User: A lone histidine sits on a strand within the site I'm studying, on a DUF1697 domain-containing protein from Hyphomicrobiales.

The target sequence: MTVFIVLFRAIGGANQLSVQPLKEALLDAGFGNVATYIQTGNVVLTSDLDQEAVVAKVGEIVEQRFGRPQKIIVRNARHWSEIVAANPFPDAVSEPTTLHVFVLEAEPSPEAVKLLESRQVDGERVAVIGSVAYLHTPDGAGISKLAKSVERLLKVPATARNWNTMMKLQEMAEKAATE

The starting 94-residue minibinder: GVDADKRRAFQLIKRRAKKYKKEFGKTKEGENKLADDLAELLEAAGVKGNVKDQMRGRPYEEVFDIADEALFQMFLAYPEEELEKLLKKMLALE

A model of the two together, with the target as the first chain:
């Protein structure tokens, strides 16, 4: 039994998933301890499946129930804790909406990392560690051109969460591990 | 432009959080009023789901953080032409 954190890309338009039908579909499929945070953008669940099988099975359920494939990124709870512990900008955690973690499908090339780093602007900081990019935007990520460019420059599918969301998902994963 | 509207949207939710904190202090009433107000703004911007239920019962800081995250995710997910329309709806409640 492993705890997984499932990250959905935000979905525009008619295909946004409703919380309760998604939870019911996941429970009916045999996942345990299903919890959601910020609509259906973040799901914590337990399974005996490995991570690749969780990706495939959740993707199938979502496509069948909601009519189109959805991009998801999955991490287990141990990897999530490692991502949190590796934060290179601990001074930013006091303002958690200025610190975003981009969880990537794969490790980007060193060339892509160098390109991303070359696009830093005054006051913003970015670091890539393995398959994770950390971005500190003191003036706000929503107006940051760098924040908008991360996935394009790294050339790896990604989804991002602010630090408060990262910590909340860790808390939820810890809770799921004890239930 | 759309970038100015993004800045105004983040400033709007920050101002509302300050307003309710000042008016009500650290009270459940004030925190739930903020949650209801920010949920209305986010729904006008096209954020779907039961965001109000996820914010109610939480301290001001968490209500603000949830709203900020939801708005950021919307900005990453939508083309700028679509964001322009959605932000106009949200900012009309300013």
């Amino acid at each position: 039994m492993t705890v997984f954190i499932v990250l959905f890309r935000a979905i525009g338009g008619a295909n946004q998933l409703s919380v309760q039908p998604l939870k019911e579909a996941l429970l009916d499929a045999g996942f345990g301890n299903v919890a959601t945070y910020i609509q259906t953008g973040n799901v914590v669940l337990t399974s005996d499946l490995d991570q690749e099988a969780v990706v495939a099975k959740v993707g199938e359920i979502v496509e069948q129930r909601f009519g189109r494939p959805q991009k998801i990124i999955v991490r287990n709870a141990r990897h999530w804790s490692e991502i949190v512990a590796a934060n290179p900008f601990p001074d930013a955690v006091s303002e958690p909406t200025t610190l975003h973690v981009f969880v990537l499908e794969a490790e980007p090339s060193p060339e892509a990392v160098k390109l991303l780093e070359s696009r830093q602007v005054d006051g913003e900081r970015v670091a890539v560690i393995g398959s994770v990019a950390y971005l500190h935007t003191p003036d706000g990520a929503g107006i940051s051109k760098l924040a908008k460019s991360v996935e394009r420059l790294l050339k790896v599918p990604a989804t991002a969460r602010n630090w408060n969301t990262m910590m909340k998902l860790q808390e939820m994963a810890e809770k799921a591990a004890t239930e | 432009g759309v970038d100015a509207d993004k800045r105004r949207a983040f400033q709007l939710i920050k101002r509302r959080a300050k307003k309710y904190k000042k008016e009500f202090g650290k009270t459940k009433e004030g925190e739930n009023k903020l949650a209801d107000d920010l949920a209305e703004l986010l729904e006008a911007a096209g954020v779907k789901g039961n965001v109000k239920d996820q914010m109610r019962g939480r301290p001001y800081e968490e209500v603000f953080d949830i709203a900020d995250e939801a708005l950021f995710q919307m900005f990453l997910a939508y083309p700028e032409e679509e964001l322009e329309k959605l932000l106009k709806k949200m900012l009309a409640l300013e």

How are its variants judged?

Expert: All structures and binding outcomes here come from computed models, not measurements. Each round compares one change in the binder with the parent sequence, meaning the best design so far.

User: What does p.Lys48Asn do?

Expert: The binder's Lys48, in a loop, rests against target Gly13 and Gln16 and makes a backbone hydrogen bond to Gln39. The change is predicted to be harmless, without gain, so lysine stays. Asparagine keeps only the backbone bond, suggesting that the lysine's packing adds little.

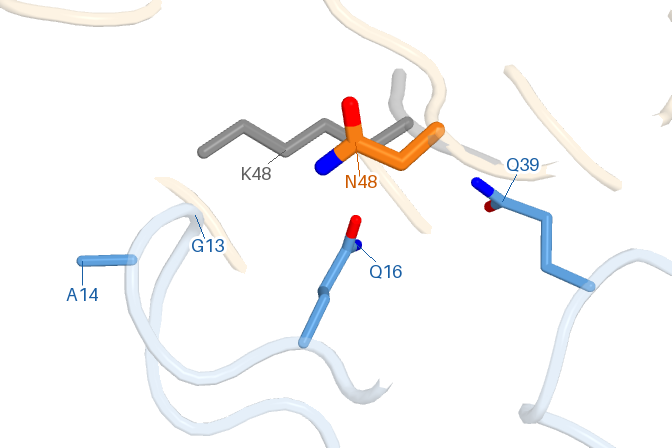
The p.Lys48Asn change, old side chain gray and new orange, with target Gly13, Gln16 and Gln39 in blue. The close-ups each come from a single predicted structure, whose polar contacts are dashed; the text counts only contacts that most of the models share.

User: And p.Phe75Val?

Expert: Phe75, on binder helix 4, lies against target Gly142. Valine scores far above the parent sequence and is carried forward. It still touches Gly142 and adds a backbone hydrogen bond to target Lys148, while binder Phe72 gains contact with target Gly142 and Ala147. Some contacts elsewhere disappear, but the smaller side chain probably lets the helix seat better.

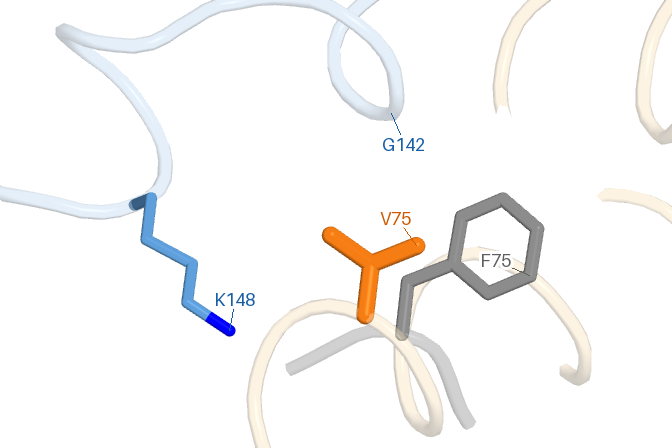
The p.Phe75Val change beside target Gly142 and Lys148.

User: What about p.Gly46Thr?

Expert: This loop glycine only grazes target Gly13. Threonine is predicted to diminish binding and is dropped. It finds no lasting target contact, and the loop may need a backbone shape that glycine adopts more easily.

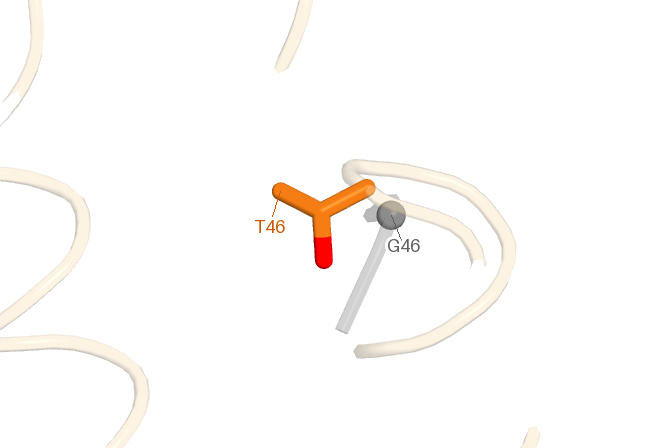
The p.Gly46Thr change, with no target residue near enough to draw.

User: How does p.Phe72Leu fare?

Expert: Phe72, on helix 4, nestles among target His100, Ala141, Gly142 and Ala147. Leucine scores below the parent sequence, so phenylalanine remains. Leucine reaches only His100 and Ala141, apparently filling the space less completely than the broad ring.

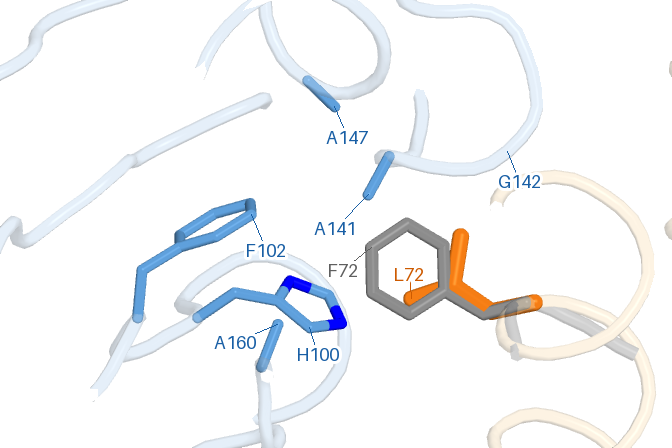
The p.Phe72Leu change among target His100, Ala141, Gly142 and Ala147.

User: What happens with p.Val75Glu?

Expert: Val75 touches target Gly142 and bonds through the backbone to Lys148. The change is predicted to be very harmful, and valine stays. Glutamate keeps the Gly142 contact but loses the bond, and binder Phe72 slips off Gly142. Like phenylalanine, it may be too long here, and its charge could be costly to shield from water.

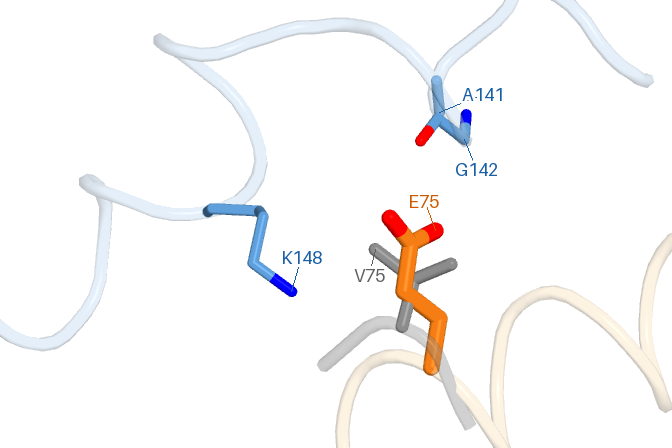
The p.Val75Glu change near target Ala141, Gly142 and Lys148.

User: And p.Asp65Ser?

Expert: Asp65, on helix 4, hydrogen-bonds to target Asn162 and Asn164 and leans on the latter. Serine is predicted to boost binding and joins the parent sequence. It preserves those contacts and adds a backbone bond to Asn162. Binder Glu62 now bonds to target Tyr37, and binder Phe64 meets target Thr97. A small, neutral hydroxyl plausibly allows a closer fit against the asparagines.

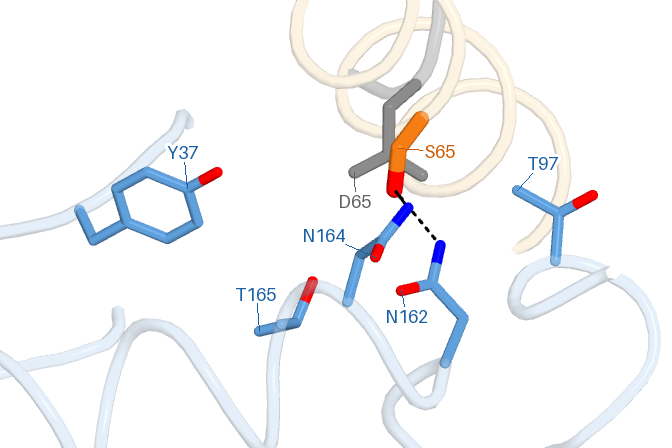
The p.Asp65Ser change with target Asn162, Asn164 and Thr165.

User: What does p.Glu62His do?

Expert: Glu62, on helix 4, makes that hydrogen bond to target Tyr37. Histidine is predicted to be harmful and is set aside. It holds no stable target contact, so glutamate's reach and ability to accept a bond probably matter.

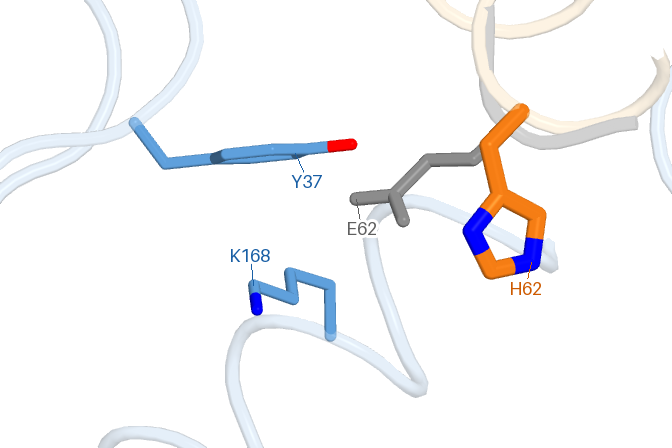
The p.Glu62His change near target Tyr37 and Lys168.

User: How about p.Gln54Val?

Expert: Gln54, on helix 3, sits against target Ile38 and hydrogen-bonds to its backbone. Valine scores level with the parent sequence, which stands. It touches target Gln39 instead, suggesting that the bond is dispensable.

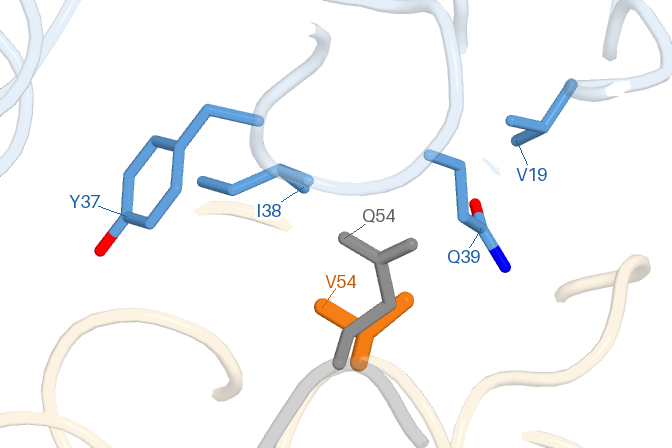
The p.Gln54Val change beside target Ile38 and Gln39.

User: And p.Phe64Lys?

Expert: Phe64, on helix 4, rests on target Thr97. Lysine is predicted to be harmless but no improvement, and is not kept. It has no persistent target contact, so the ring's packing seems to contribute little.

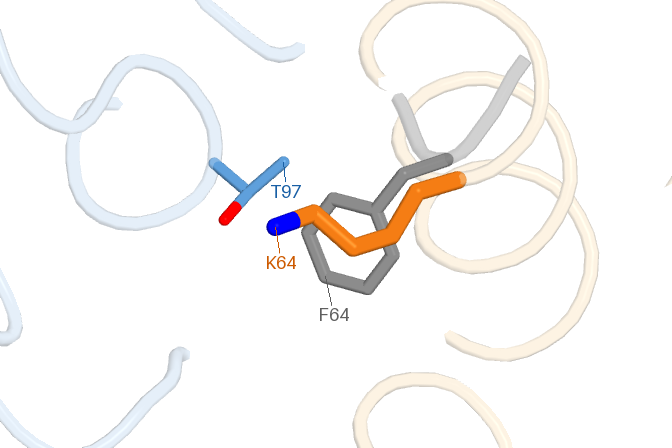
The p.Phe64Lys change near target Thr97.

User: What comes of p.Phe10Trp?

Expert: Phe10, on helix 1, covers target Gly142. Predicted binding hardly moves, so phenylalanine stays. Tryptophan covers the same glycine, while binder Phe72 loses touch with it. The larger ring appears to find nothing extra to hold.

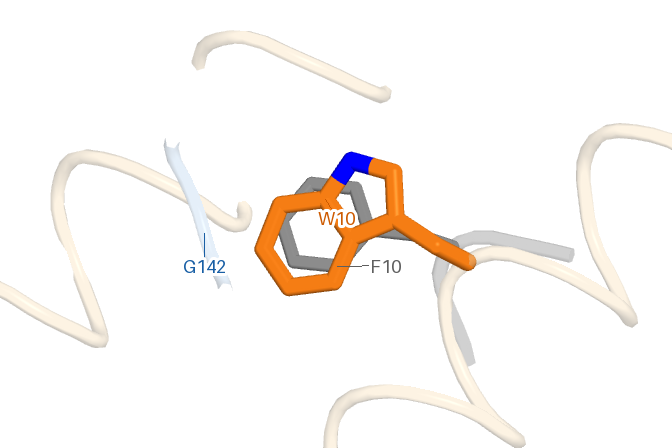
The p.Phe10Trp change beside target Gly142.

User: What about p.Phe64Tyr?

Expert: The parent sequence still has Phe64 against target Thr97. Tyrosine scores about the same and is not adopted. It keeps that contact, and together with lysine it points to a tolerant position.

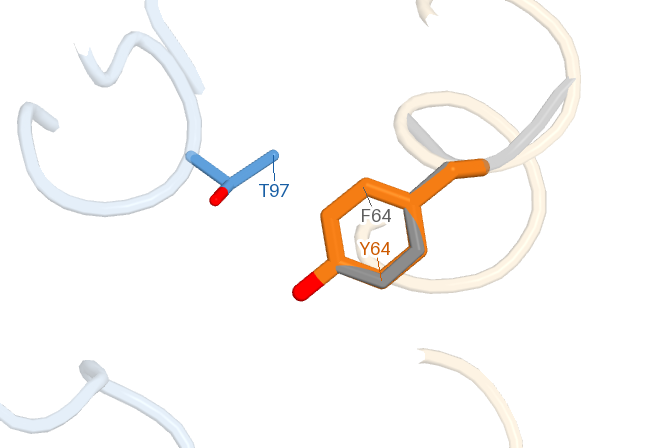
The p.Phe64Tyr change next to target Thr97.

User: How does the round with p.Ala77Ser go?

Expert: Ala77, on helix 4, brushes target Ile11 and Gly12. The change is predicted to be neutral, leaving alanine in place. Serine only skims target Arg9 and Ala10, probably too lightly to matter.

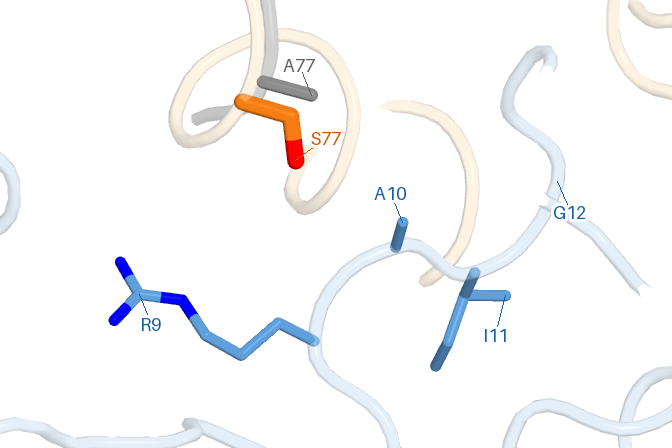
The p.Ala77Ser change with target Arg9, Ala10, Ile11 and Gly12.

User: And p.Glu69Asp?

Expert: Glu69, on helix 4, presses against target Arg161 and Asn162, hydrogen-bonding to the Asn162 backbone and to Thr165. Aspartate scores on a par with the parent sequence, which is retained. The shorter acid loses those bonds and makes only glancing contact with target Ile38 and Asn162. The contacts don't explain why this costs so little.

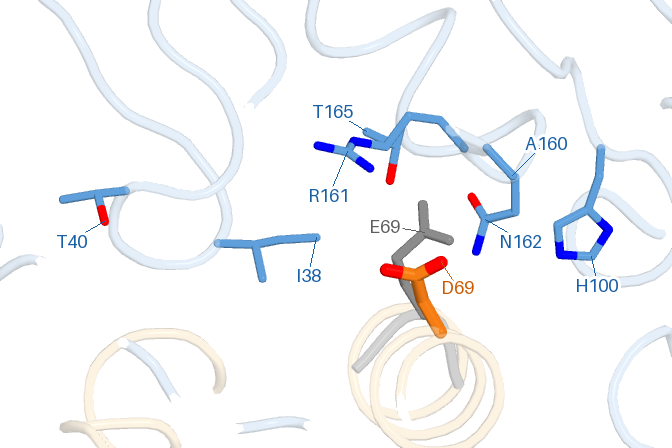
The p.Glu69Asp change among target Ile38, Arg161, Asn162 and Thr165.

User: What does p.Arg7Tyr do?

Expert: Arg7, on helix 1, lies along target Ile143. Binding is predicted to be essentially unchanged, and arginine stays. Tyrosine makes the same contact, which suggests that it depends on nonpolar surface more than charge.

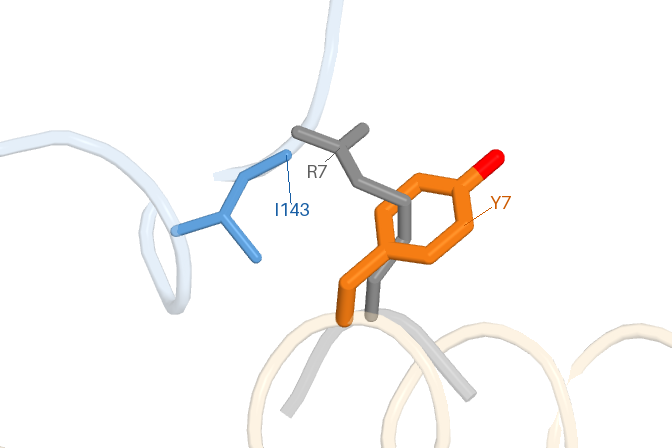
The p.Arg7Tyr change beside target Ile143.

User: How about p.Gln54Leu?

Expert: Gln54 still contacts target Ile38 and bonds to its backbone. Leucine is predicted to be harmless, with no advantage, and is left out. It touches Ile38 without the bond, so, as with valine, simple packing seems sufficient.

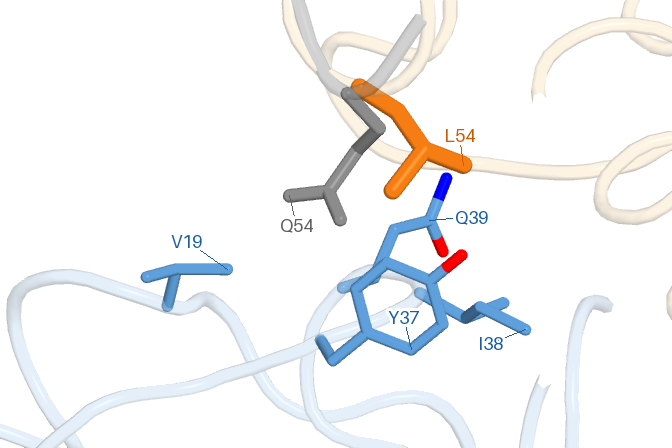
The p.Gln54Leu change near target Ile38 and Gln39.

User: What happens with p.Ala70Ile?

Expert: Ala70, on helix 4, has no consistent contact with the target. Isoleucine scores above the parent sequence and is carried forward. It lightly touches target Ile11, Gln39 and Thr40. Binder Gly46 gains a backbone hydrogen bond to target Gln16, and binder Gln73 shifts from target Ala10 to Ile11. The added bulk may fill a gap, though with such faint contacts the benefit could be indirect.

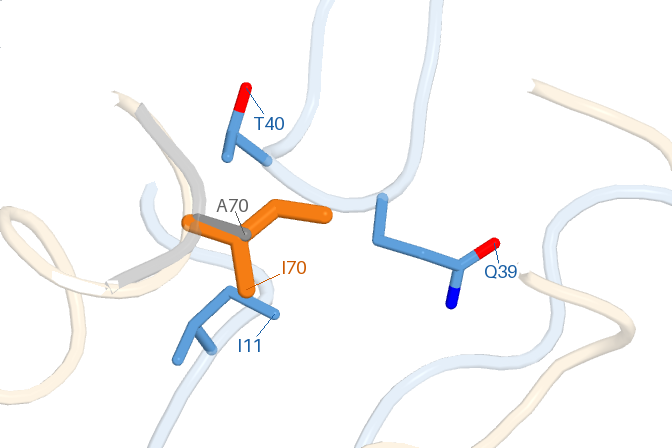
The p.Ala70Ile change with target Ile11, Gln39 and Thr40.

User: And p.Ala77Val?

Expert: Ala77 remains just within reach of target Ile11 and Gly12. Valine scores even with the parent sequence, so alanine stays. It settles against Ile11, but this position seems too peripheral for that to count.

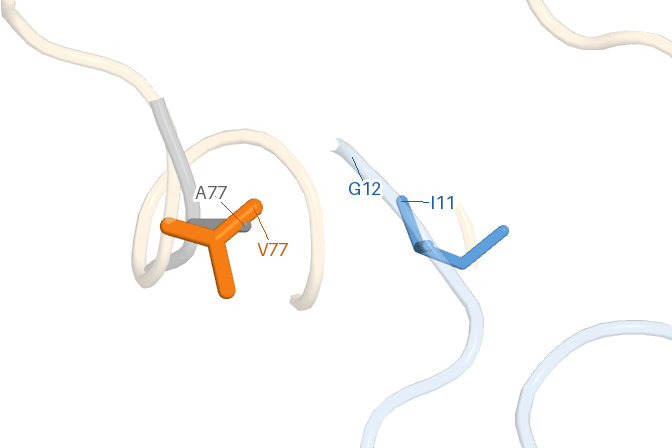
The p.Ala77Val change beside target Ile11 and Gly12.

User: What about p.Glu69Phe?

Expert: Glu69 still lies against target Arg161 and Asn162, bonded to Asn162 and Thr165. Phenylalanine is predicted to diminish binding sharply and is rejected. The ring contacts target Ile11, Ile38 and Arg161 without those bonds, while binder Gly46, Gln73 and Tyr78 lose their respective contacts with target Gln16, Thr40 and Gly12. Since aspartate gives up the same bonds harmlessly, the likelier cause is the ring's bulk or the missing negative charge.

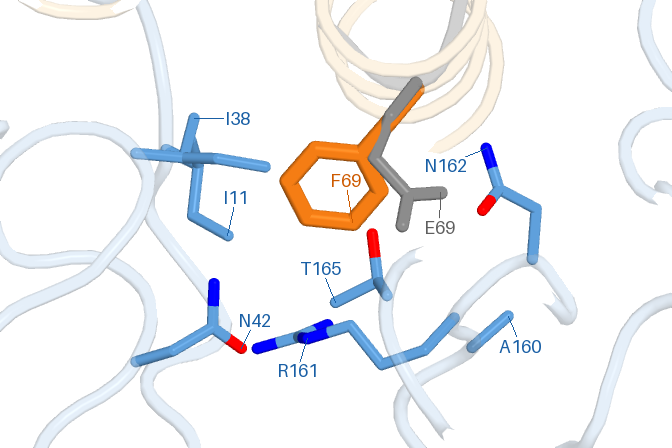
The p.Glu69Phe change among target Ile11, Ile38, Arg161, Asn162 and Thr165.

User: Which design ranks highest overall?

Expert: The one combining p.Asp65Ser, p.Ala70Ile and p.Phe75Val scores far above the start, and its interface is predicted with confidence.

Its sequence: GVDADKRRAFQLIKRRAKKYKKEFGKTKEGENKLADDLAELLEAAGVKGNVKDQMRGRPYEEVFSIADEILFQMVLAYPEEELEKLLKKMLALE

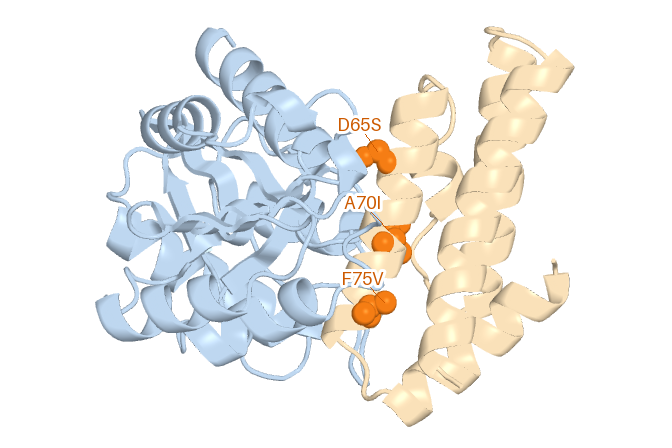
The whole final complex, target pale blue and binder pale orange, with side chains that differ from the start as orange spheres.

User: So what does this target want from a binder?

Expert: The predictions favor a closely fitted helix 4. On its polar stretch, they favor Glu62 reaching target Tyr37 and, in the final model, forming a salt bridge with Lys168. They also prefer a small, neutral serine at 65, bonded to target Asn162 and Asn164, and an acid of either length at 69. Further along, they favor nonpolar side chains of particular sizes: isoleucine over alanine at 70, an aromatic ring at 72 between target His100 and Ala147, and compact valine at 75 against target Gly142.

Binder positions 7, 10, 48, 54, 64 and 77 accept the substitutes tried without predicted gain. The choices the models disfavor are phenylalanine or glutamate at 75, phenylalanine at 69, leucine at 72, histidine at 62, and threonine in place of the loop glycine at 46.